Student: How can a small helical binder grip a surface where aromatic rings, which favor burial, sit among acidic groups, which need water or polar partners?

Tutor: That is the problem posed by the mouse peroxisomal targeting signal 2 receptor. Every structure and binding verdict here is computed, not measured.

Student: The receptor sequence is MSAARTLRVPGRHGYAAEFSPYLPGRLACAAAQHYGIAGCGTLLVLDQNESGLQIFRSFDWNDGLFDVTWSENNEHVLVTCSGDGSLQLWDTAKATGPLQVYKEHTQEVYSVDWSQTRGEQLVVSGSWDQTVKVWDPTVGNSLCTFRGHESVIYSTIWSPHIPGCFASASGDQTLRIWDVKTTGVRIVIPAHQTEILSCDWCKYNENLVVTGAVDCSLRGWDLRNVRQPVFELLGHTYAIRRVKFSPFHASVLASCSYDFTVRFWNFSKPDPLLETVEHHTEFTCGLDLSLQSPTQVADCSWDETIKIYDPVCLTVPG

The 64-residue starting binder is MDDDDDSSRSRKRKIREKWKRIFRRARSLMLHAHPPSRAEILDFLDEIEAKFDRELRKIDEEER

In silico complex, binder last:
């Protein structure tokens, strides 16, 4: 593995990173001052080039930014969510912003995701106020609010397969599957005996969702039979902050953790751990796998760094 | 009705609300693990408390 391309951003603690689905080498990072406890947040838009990793745009916000998601339909547009209960719509081609602010959540918003399954511009948000909201960015108010979770919602993500369907993971120890069309819950899974910090939907199997939790485990769930997980991955030593299925390898996923590592797994193998990346000195909170470069991964950490690299497990043929 | 009194109550309430939110976030962030930066976080919380105490005293001194 070549050395990571690293950007240090003093005074900013990384919370989320996401590659552009359109522009090769472009990455967005949501960050916060003072570990997200107080102060400002920053949206960084970065470009890779021969010199490494460079800032294309930097936008400040009056509270921490905890997640970021790119538009499916406009290569310049993305949404962030903030500790002040708001979402921000940004045009990264402009030097200033945001274009619009959406303020309905009454507590911190920890998760935001832009739909990829219908061509419609729907955004889902999850909040400490125990609600999920769905938004059309062209409209100033949320389209609907989903209630039922009994604690903080840490992660919300659209199904890449089933239009209008999304998953949410919560401190109430449940993973829930919802349907916008019925404005209701389809499935409630008591997935862990601890808080669940992240979930993701498999790109190759519409029935497979993974959860990552404070109990240091990842669990795979087949939505056709949720009585027991179809796999469990052990090895992390602290809470798992984010989990991501590979867009290129049907049986591969990645996780980042409060143990400072990123781990790569093949969940179809009896010895599933493929690689452990140990290049951070604080909580690793952001993680994404590139759709543009099959071996490329981005992460960010409370150690004030953002890194892009090629794990060995993704570069080794057959 | 004294505008200074109304402004003073509003300003104090806003400071206390910020303080409560900061502590709630700090508690939540440290619930799941012991970050290496725990001491720095606790020092920051002490600084914030001192800052808010000074702001509250300054508002009181302006009222005499």
């Amino acid at each position: 593995m070549s050395a990571a391309r690293t950007l240090r951003v003093p005074g900013r603690h990384g919370y989320a990173a996401e590659f552009s689905p359109y522009l090769p080498g472009r990455l967005a990072c949501a960050a916060a001052q003072h570990y997200g406890i107080a102060g400002c947040g920053t949206l960084l838009v970065l470009d890779q080039n021969e010199s490494g990793l460079q800032i294309f745009r930097s936008f400040d916000w009056n509270d921490g930014l905890f997640d970021v998601t790119w538009s499916e339909n406009n290569e310049h547009v993305l949404v962030t969510c903030s500790g002040d209960g708001s979402l921000q719509l940004w045009d990264t081609a402009k030097a200033t912003g945001p274009l619009q602010v959406y303020k309905e959540h009454t507590q911190e918003v920890y998760s935001v995701d832009w739909s990829q399954t219908r061509g419609e511009q729907l955004v889902v948000s999850g909040s400490w106020d125990q609600t999920v909201k769905v938004w059309d960015p062209t409209v100033g108010n949320s389209l609907c609010t989903f209630r039922g979770h009994e604690s903080v919602i840490y992660s919300t993500i659209w199904s890449p397969h089933i239009p209008g369907c999304f998953a949410s993971a919560s401190g109430d120890q449940t993973l829930r599957i919802w349907d916008v069309k019925t404005t209701g819950v389809r499935i409630v899974i008591p997935a862990h005996q601890t808080e669940i910090l992240s979930c993701d939907w498999c790109k190759y199997n519409e029935n497979l969702v993974v959860t990552g939790a404070v109990d240091c485990s990842l669990r795979g769930w087949d939505l056709r039979n949720v009585r027991q997980p179809v796999f469990e991955l052990l090895g992390h030593t602290y809470a798992i902050r984010r989990v991501k299925f590979s867009p290129f390898h049907a049986s591969v996923l990645a996780s980042c953790s409060y143990d400072f590592t990123v781990r790569f797994w093949n969940f179809s193998k009896p010895d599933p751990l493929l690689e452990t990346v140990e290049h951070h000195t604080e909580f690793t909170c952001g993680l994404d796998l590139s759709l543009q470069s099959p071996t490329q991964v981005a992460d960010c950490s409370w150690d004030e760094t953002i890194k892009i690299y090629d794990p060995v497990c993704l570069t080794v043929p057959g | 009705m004294d505008d200074d009194d109304d402004s003073s109550r509003s300003r104090k309430r806003k400071i206390r609300e910020k303080w409560k939110r900061i502590f709630r976030r700090a508690r939540s962030l440290m619930l799941h693990a012991h970050p290496p930066s725990r001491a720095e976080i606790l020092d920051f919380l002490d600084e914030i408390e001192a800052k808010f105490d000074r702001e509250l005293r300054k508002i009181d001194e302006e009222e005499r």

Each step mutates the best binder so far, the baseline. What does Arg25Phe/Ser28Asp do?

Tutor: The modelled interface deteriorates sharply, leaving no reliable pose. On the binder's first helix, Arg25 formed salt bridges with receptor Asp63 and Glu108, while Ser28 touched receptor Trp128. Swapping out a cation and adding an anion probably suits this acidic area poorly.

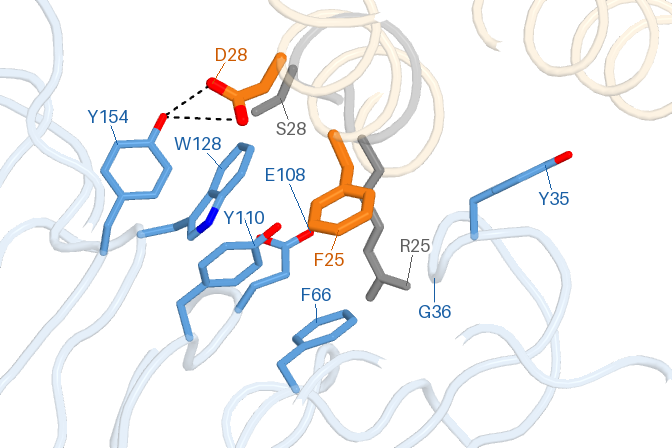
Arg25Phe/Ser28Asp near receptor Glu108 and Trp128, with old side chains gray, new ones orange and receptor residues blue. Throughout, dashed lines are the polar contacts of just the one model drawn; the description keeps to bonds found in a majority of the models.

Student: And Ile22Val/Ala26Glu/Ser37Asn?

Tutor: Again the modelled interface deteriorates greatly, with no dependable placement. Binder Ile22 and Ala26 lay against receptor Ile37, and Ser37, on the second helix, hydrogen-bonded to receptor Tyr35 and Glu282. Glutamate beside a hydrophobic residue could be costly, but no mutation is isolated.

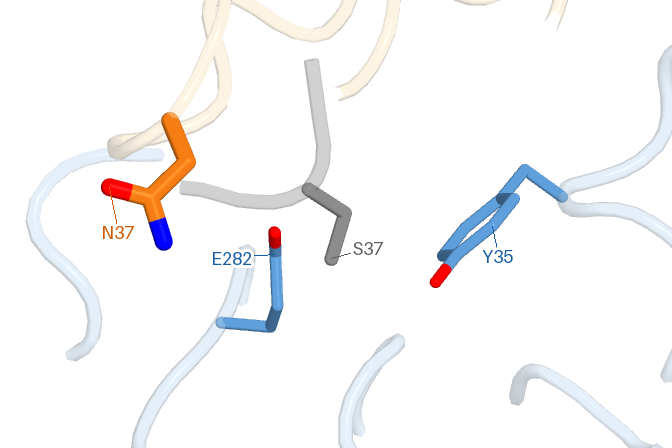
Ser37Asn, overlaid on the earlier pose, with receptor Tyr35 and Glu282.

Student: What about Ile22Tyr/Ser28Arg/His34Pro?

Tutor: The modelled interface improves, making this the baseline. Tyr22 still covers receptor Ile37 and Ala38. Arg28 reaches beyond receptor Trp128 to Val152, hydrogen-bonds to Tyr154 and pairs with Glu195. In the binder's loop, His34 only grazed receptor Phe283, whereas Pro34 nestles against Tyr238, Phe260 and Phe283. The three mutations share the credit.

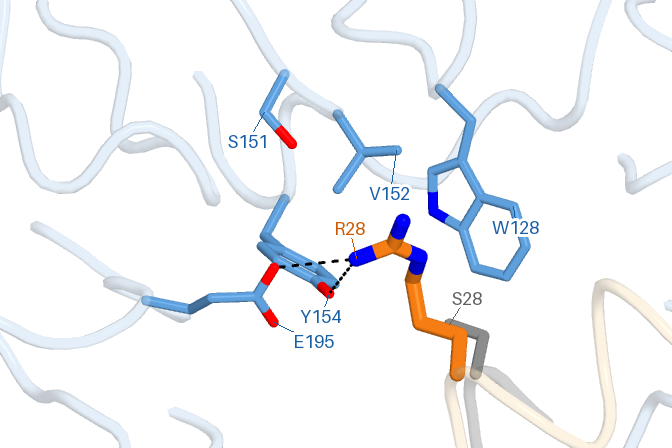
Ser28Arg with receptor Trp128, Tyr154 and Glu195.

Student: How does Pro35Ile/Glu40Pro/Phe44Ser fare?

Tutor: It makes the modelled interface deteriorate severely. Binder Phe44 covered receptor His34, Tyr35, Ile37 and Ala38; serine scarcely reaches the first two. Pro40 loses glutamate's hydrogen bond to receptor Tyr35 and may distort the second helix. Position 35 makes little contact either way.

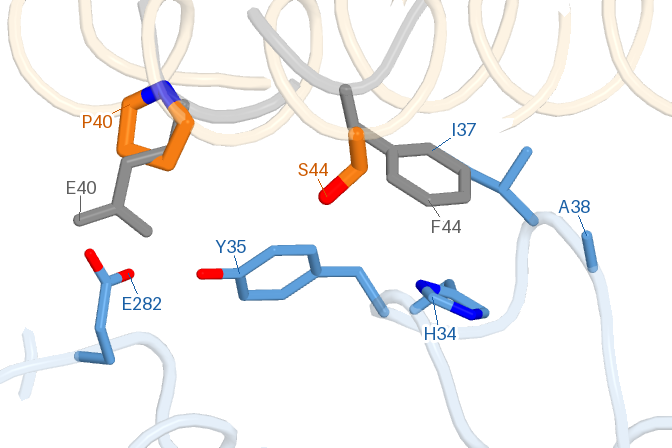
Phe44Ser and Glu40Pro with receptor His34, Tyr35 and Ile37.

Student: What follows from Arg28Thr/Pro34Ala?

Tutor: The modelled interface deteriorates by a wide margin. Thr28 keeps only receptor Trp128, losing the hydrogen bond and salt bridge, and Ala34 keeps only receptor Tyr238. Both replacements seem too small to span their sites.

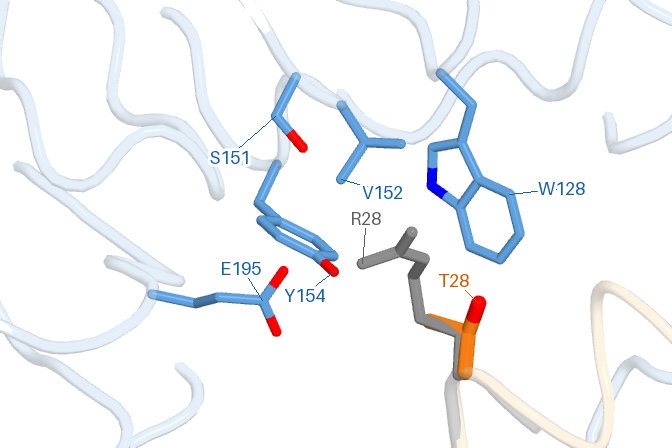
Arg28Thr with receptor Trp128, Tyr154 and Glu195.

Student: And Leu29Tyr/Pro34Phe/Glu40Thr?

Tutor: Here the modelled interface deteriorates. Tyr29 retains leucine's contacts with receptor Ile37 and Trp302 and adds hydrogen bonds to Tyr15 and Tyr110. However, Phe34 loses receptor Phe283, and Thr40 touches receptor Tyr35 without hydrogen-bonding to it. New bonds need not mean a net gain.

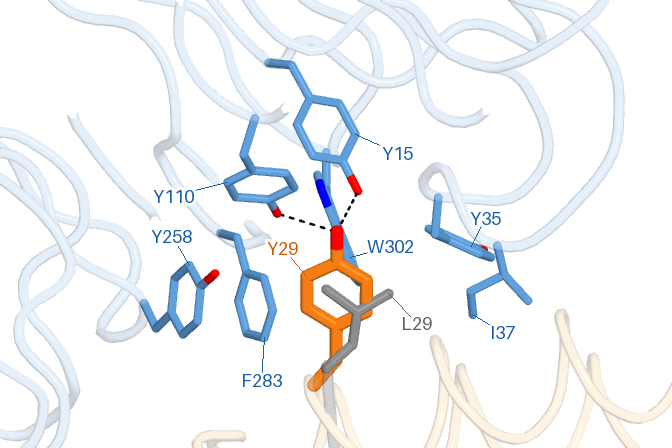
Leu29Tyr with receptor Tyr15, Tyr110 and Trp302.

Student: What happens with Arg25Tyr/Arg28Leu/Glu40Ser?

Tutor: The modelled interface deteriorates drastically, and no trustworthy pose emerges. Both arginines go, so their salt bridges to receptor Asp63, Glu108 and Glu195 cannot form. That plausibly matters more than shortening binder Glu40.

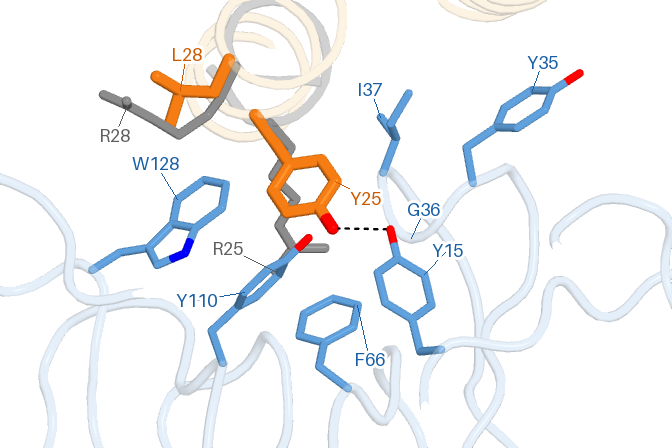
Arg25Tyr and Arg28Leu with receptor Ile37, Tyr110 and Trp128.

Student: What of Arg25Ser/Leu31Gly/Ala33Lys?

Tutor: Deterioration of the modelled interface is steep, and the binder's position becomes uncertain. Serine lacks Arg25's charge and its reach to the receptor backbone. Binder Leu31 had no stable contact, but glycine may loosen the helix, while Lys33 puts a charge where alanine met receptor Phe283.

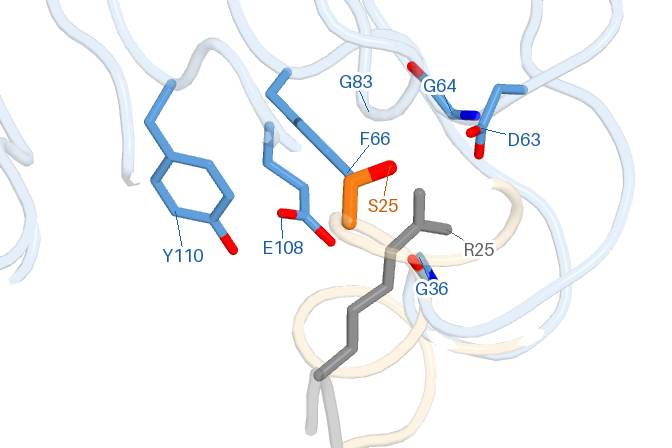
Arg25Ser, overlaid on the earlier pose, with receptor Asp63, Gly83 and Glu108.

Student: And Arg25Tyr/His32Leu?

Tutor: The modelled interface deteriorates, though a pose survives. Tyr25 hydrogen-bonds to receptor Tyr15 and Tyr110 and touches Phe66, but gives up arginine's salt bridges and backbone bonds. Leu32 keeps receptor Tyr258 while losing Val214 and the hydrogen bond to Glu195. So tyrosine can fit at 25, suggesting that the accompanying mutations contributed when it previously lost the pose.

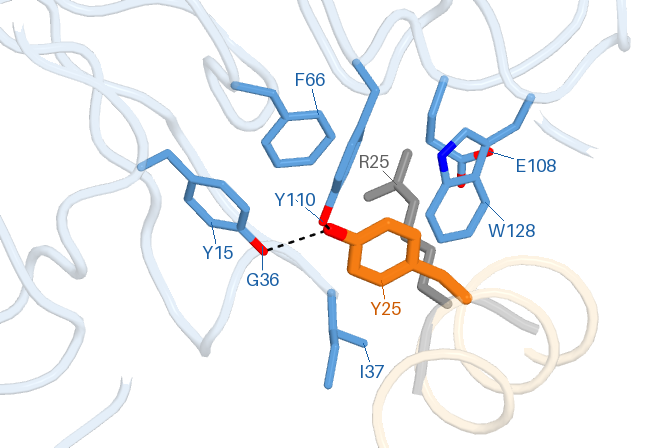
Arg25Tyr with receptor Tyr15, Phe66 and Tyr110.

Student: How about His32Leu/Pro34Ile/Glu40Phe?

Tutor: With these, the modelled interface deteriorates heavily. Leu32 touches receptor Tyr154 and Tyr258 but cannot hydrogen-bond to Glu195. Ile34 loses receptor Phe283, and Phe40 trades its hydrogen bond to receptor Tyr35 for simple contact. Extra hydrophobic bulk apparently fails to replace a specific fit.

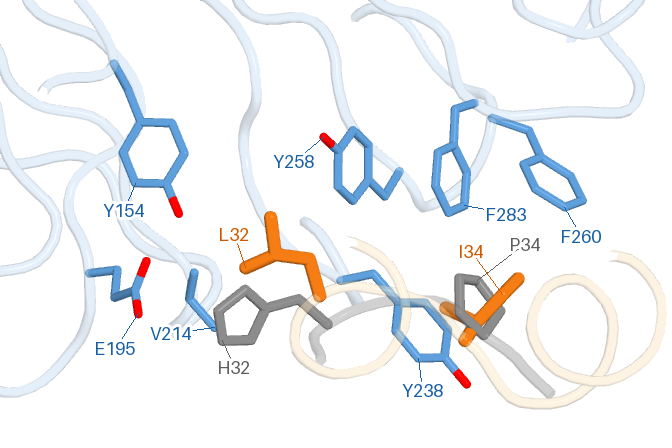
His32Leu and Pro34Ile with receptor Glu195, Tyr258 and Phe283.

Student: What does Leu31Arg/Glu40Met do?

Tutor: The modelled interface improves, and this becomes the baseline. Where leucine had no lasting partner, Arg31 forms a salt bridge with receptor Glu195. Binder Glu40 hydrogen-bonded to receptor Tyr35 but sat near the like charge of Glu282; neutral Met40 rests against both. Added attraction, relieved repulsion or both could explain the gain.

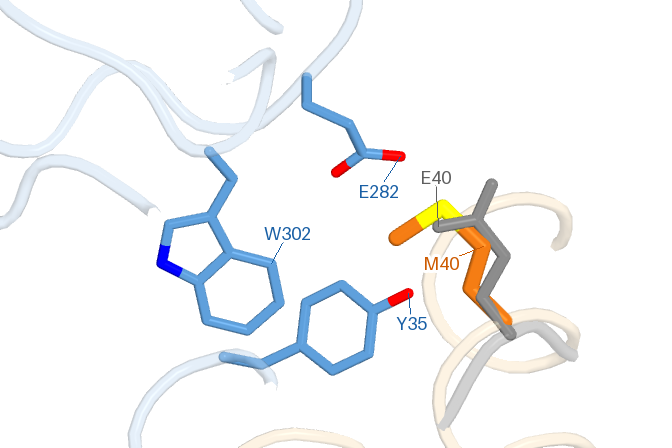
Glu40Met with receptor Tyr35 and Glu282.

Student: And Ala26Leu/Pro34Tyr?

Tutor: The modelled interface deteriorates markedly. Despite its size, Leu26 only brushes receptor Ile37, which alanine sat against. Binder Pro34 touches four receptor rings in this baseline; tyrosine keeps Tyr238 and Phe260 but loses Tyr258 and Phe283. Proline's compact, rigid ring may shape the loop to fit.

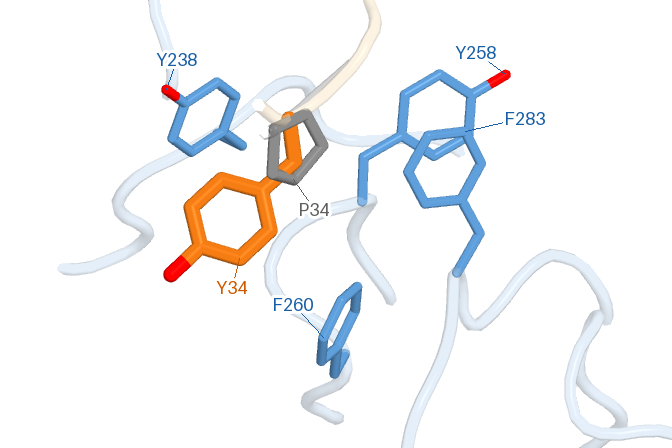
Pro34Tyr with receptor Tyr238, Tyr258, Phe260 and Phe283.

Student: What comes of Arg28Gln/Ser37Arg?

Tutor: This step makes the modelled interface deteriorate. Gln28 hydrogen-bonds to receptor Tyr154 and Glu195 but loses the salt bridge and Val152. Arg37 replaces serine's hydrogen bond to receptor Glu282 with a salt bridge and reaches Phe260, while binder Pro34 loses two rings. The longer side chain may displace the loop.

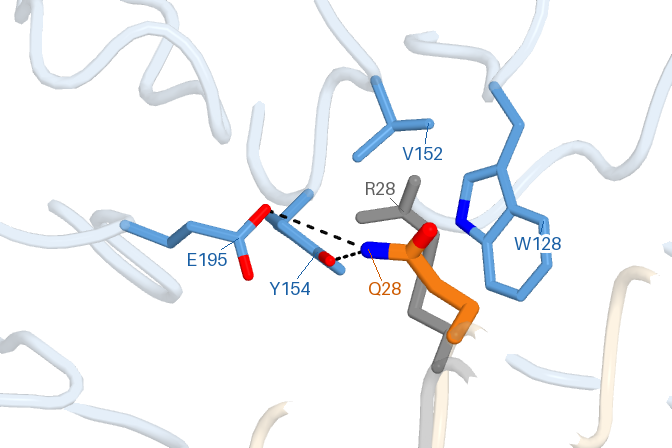
Arg28Gln with receptor Val152, Tyr154 and Glu195.

Student: And Arg25Lys/Leu29Ala/Phe44Trp?

Tutor: A large deterioration of the modelled interface follows. Lys25 keeps receptor Asp63 and Ile37 but loses Glu108, Trp128 and the backbone bonds, so charge alone seems insufficient. Ala29 no longer reaches receptor Trp302, and binder Arg28 shifts from receptor Glu195 to Glu108. Trp44 retains phenylalanine's contacts and adds a hydrogen bond to receptor His34.

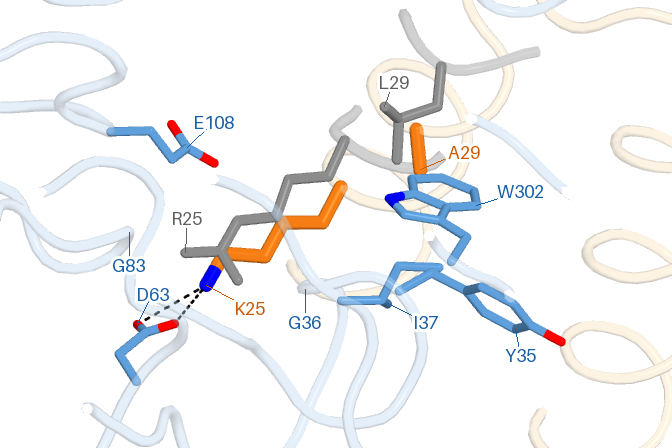
Arg25Lys and Leu29Ala with receptor Asp63, Glu108 and Trp302.

Student: Which design is best overall?

Tutor: The one carrying Ile22Tyr/Ser28Arg/Leu31Arg/His34Pro/Glu40Met. Its modelled interface is confidently placed and greatly improved over the start.

Its sequence is MDDDDDSSRSRKRKIREKWKRYFRRARRLMRHAPPPSRAMILDFLDEIEAKFDRELRKIDEEER

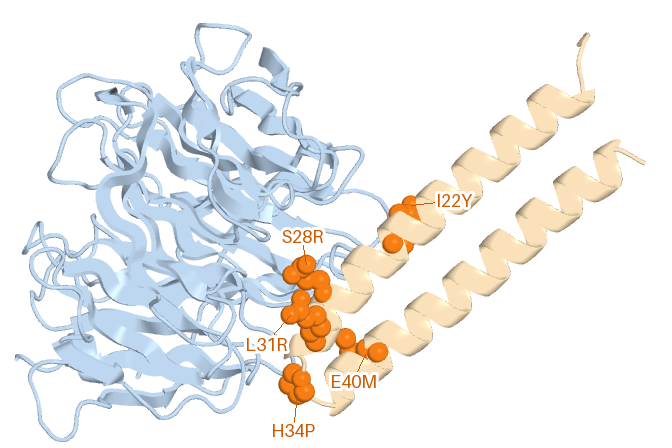
The final complex, with the receptor pale blue, the binder pale orange and side chains differing from the start as orange spheres.

Student: What does this receptor want from a binder?

Tutor: The predictions favor a first helix that meets the receptor's acids: Arg25 for Asp63, Glu108 and nearby backbone, Arg24 for Glu108, and Arg28, Arg31 and a hydrogen-bonding His32 for Glu195. Binder Tyr22, small Ala26, Leu29, Ile41 and aromatic Phe44 surround receptor Ile37. Compact Pro34 fits the receptor's aromatic cluster, while small Ser37 and neutral Met40 face its Glu282.

Because mutations came in groups, individual preferences remain inferences. Still, the predictions argue against replacing Arg25, Arg28 or Pro34, shrinking Leu29 or Phe44, enlarging Ala26, and placing negative charge beside the receptor's acids.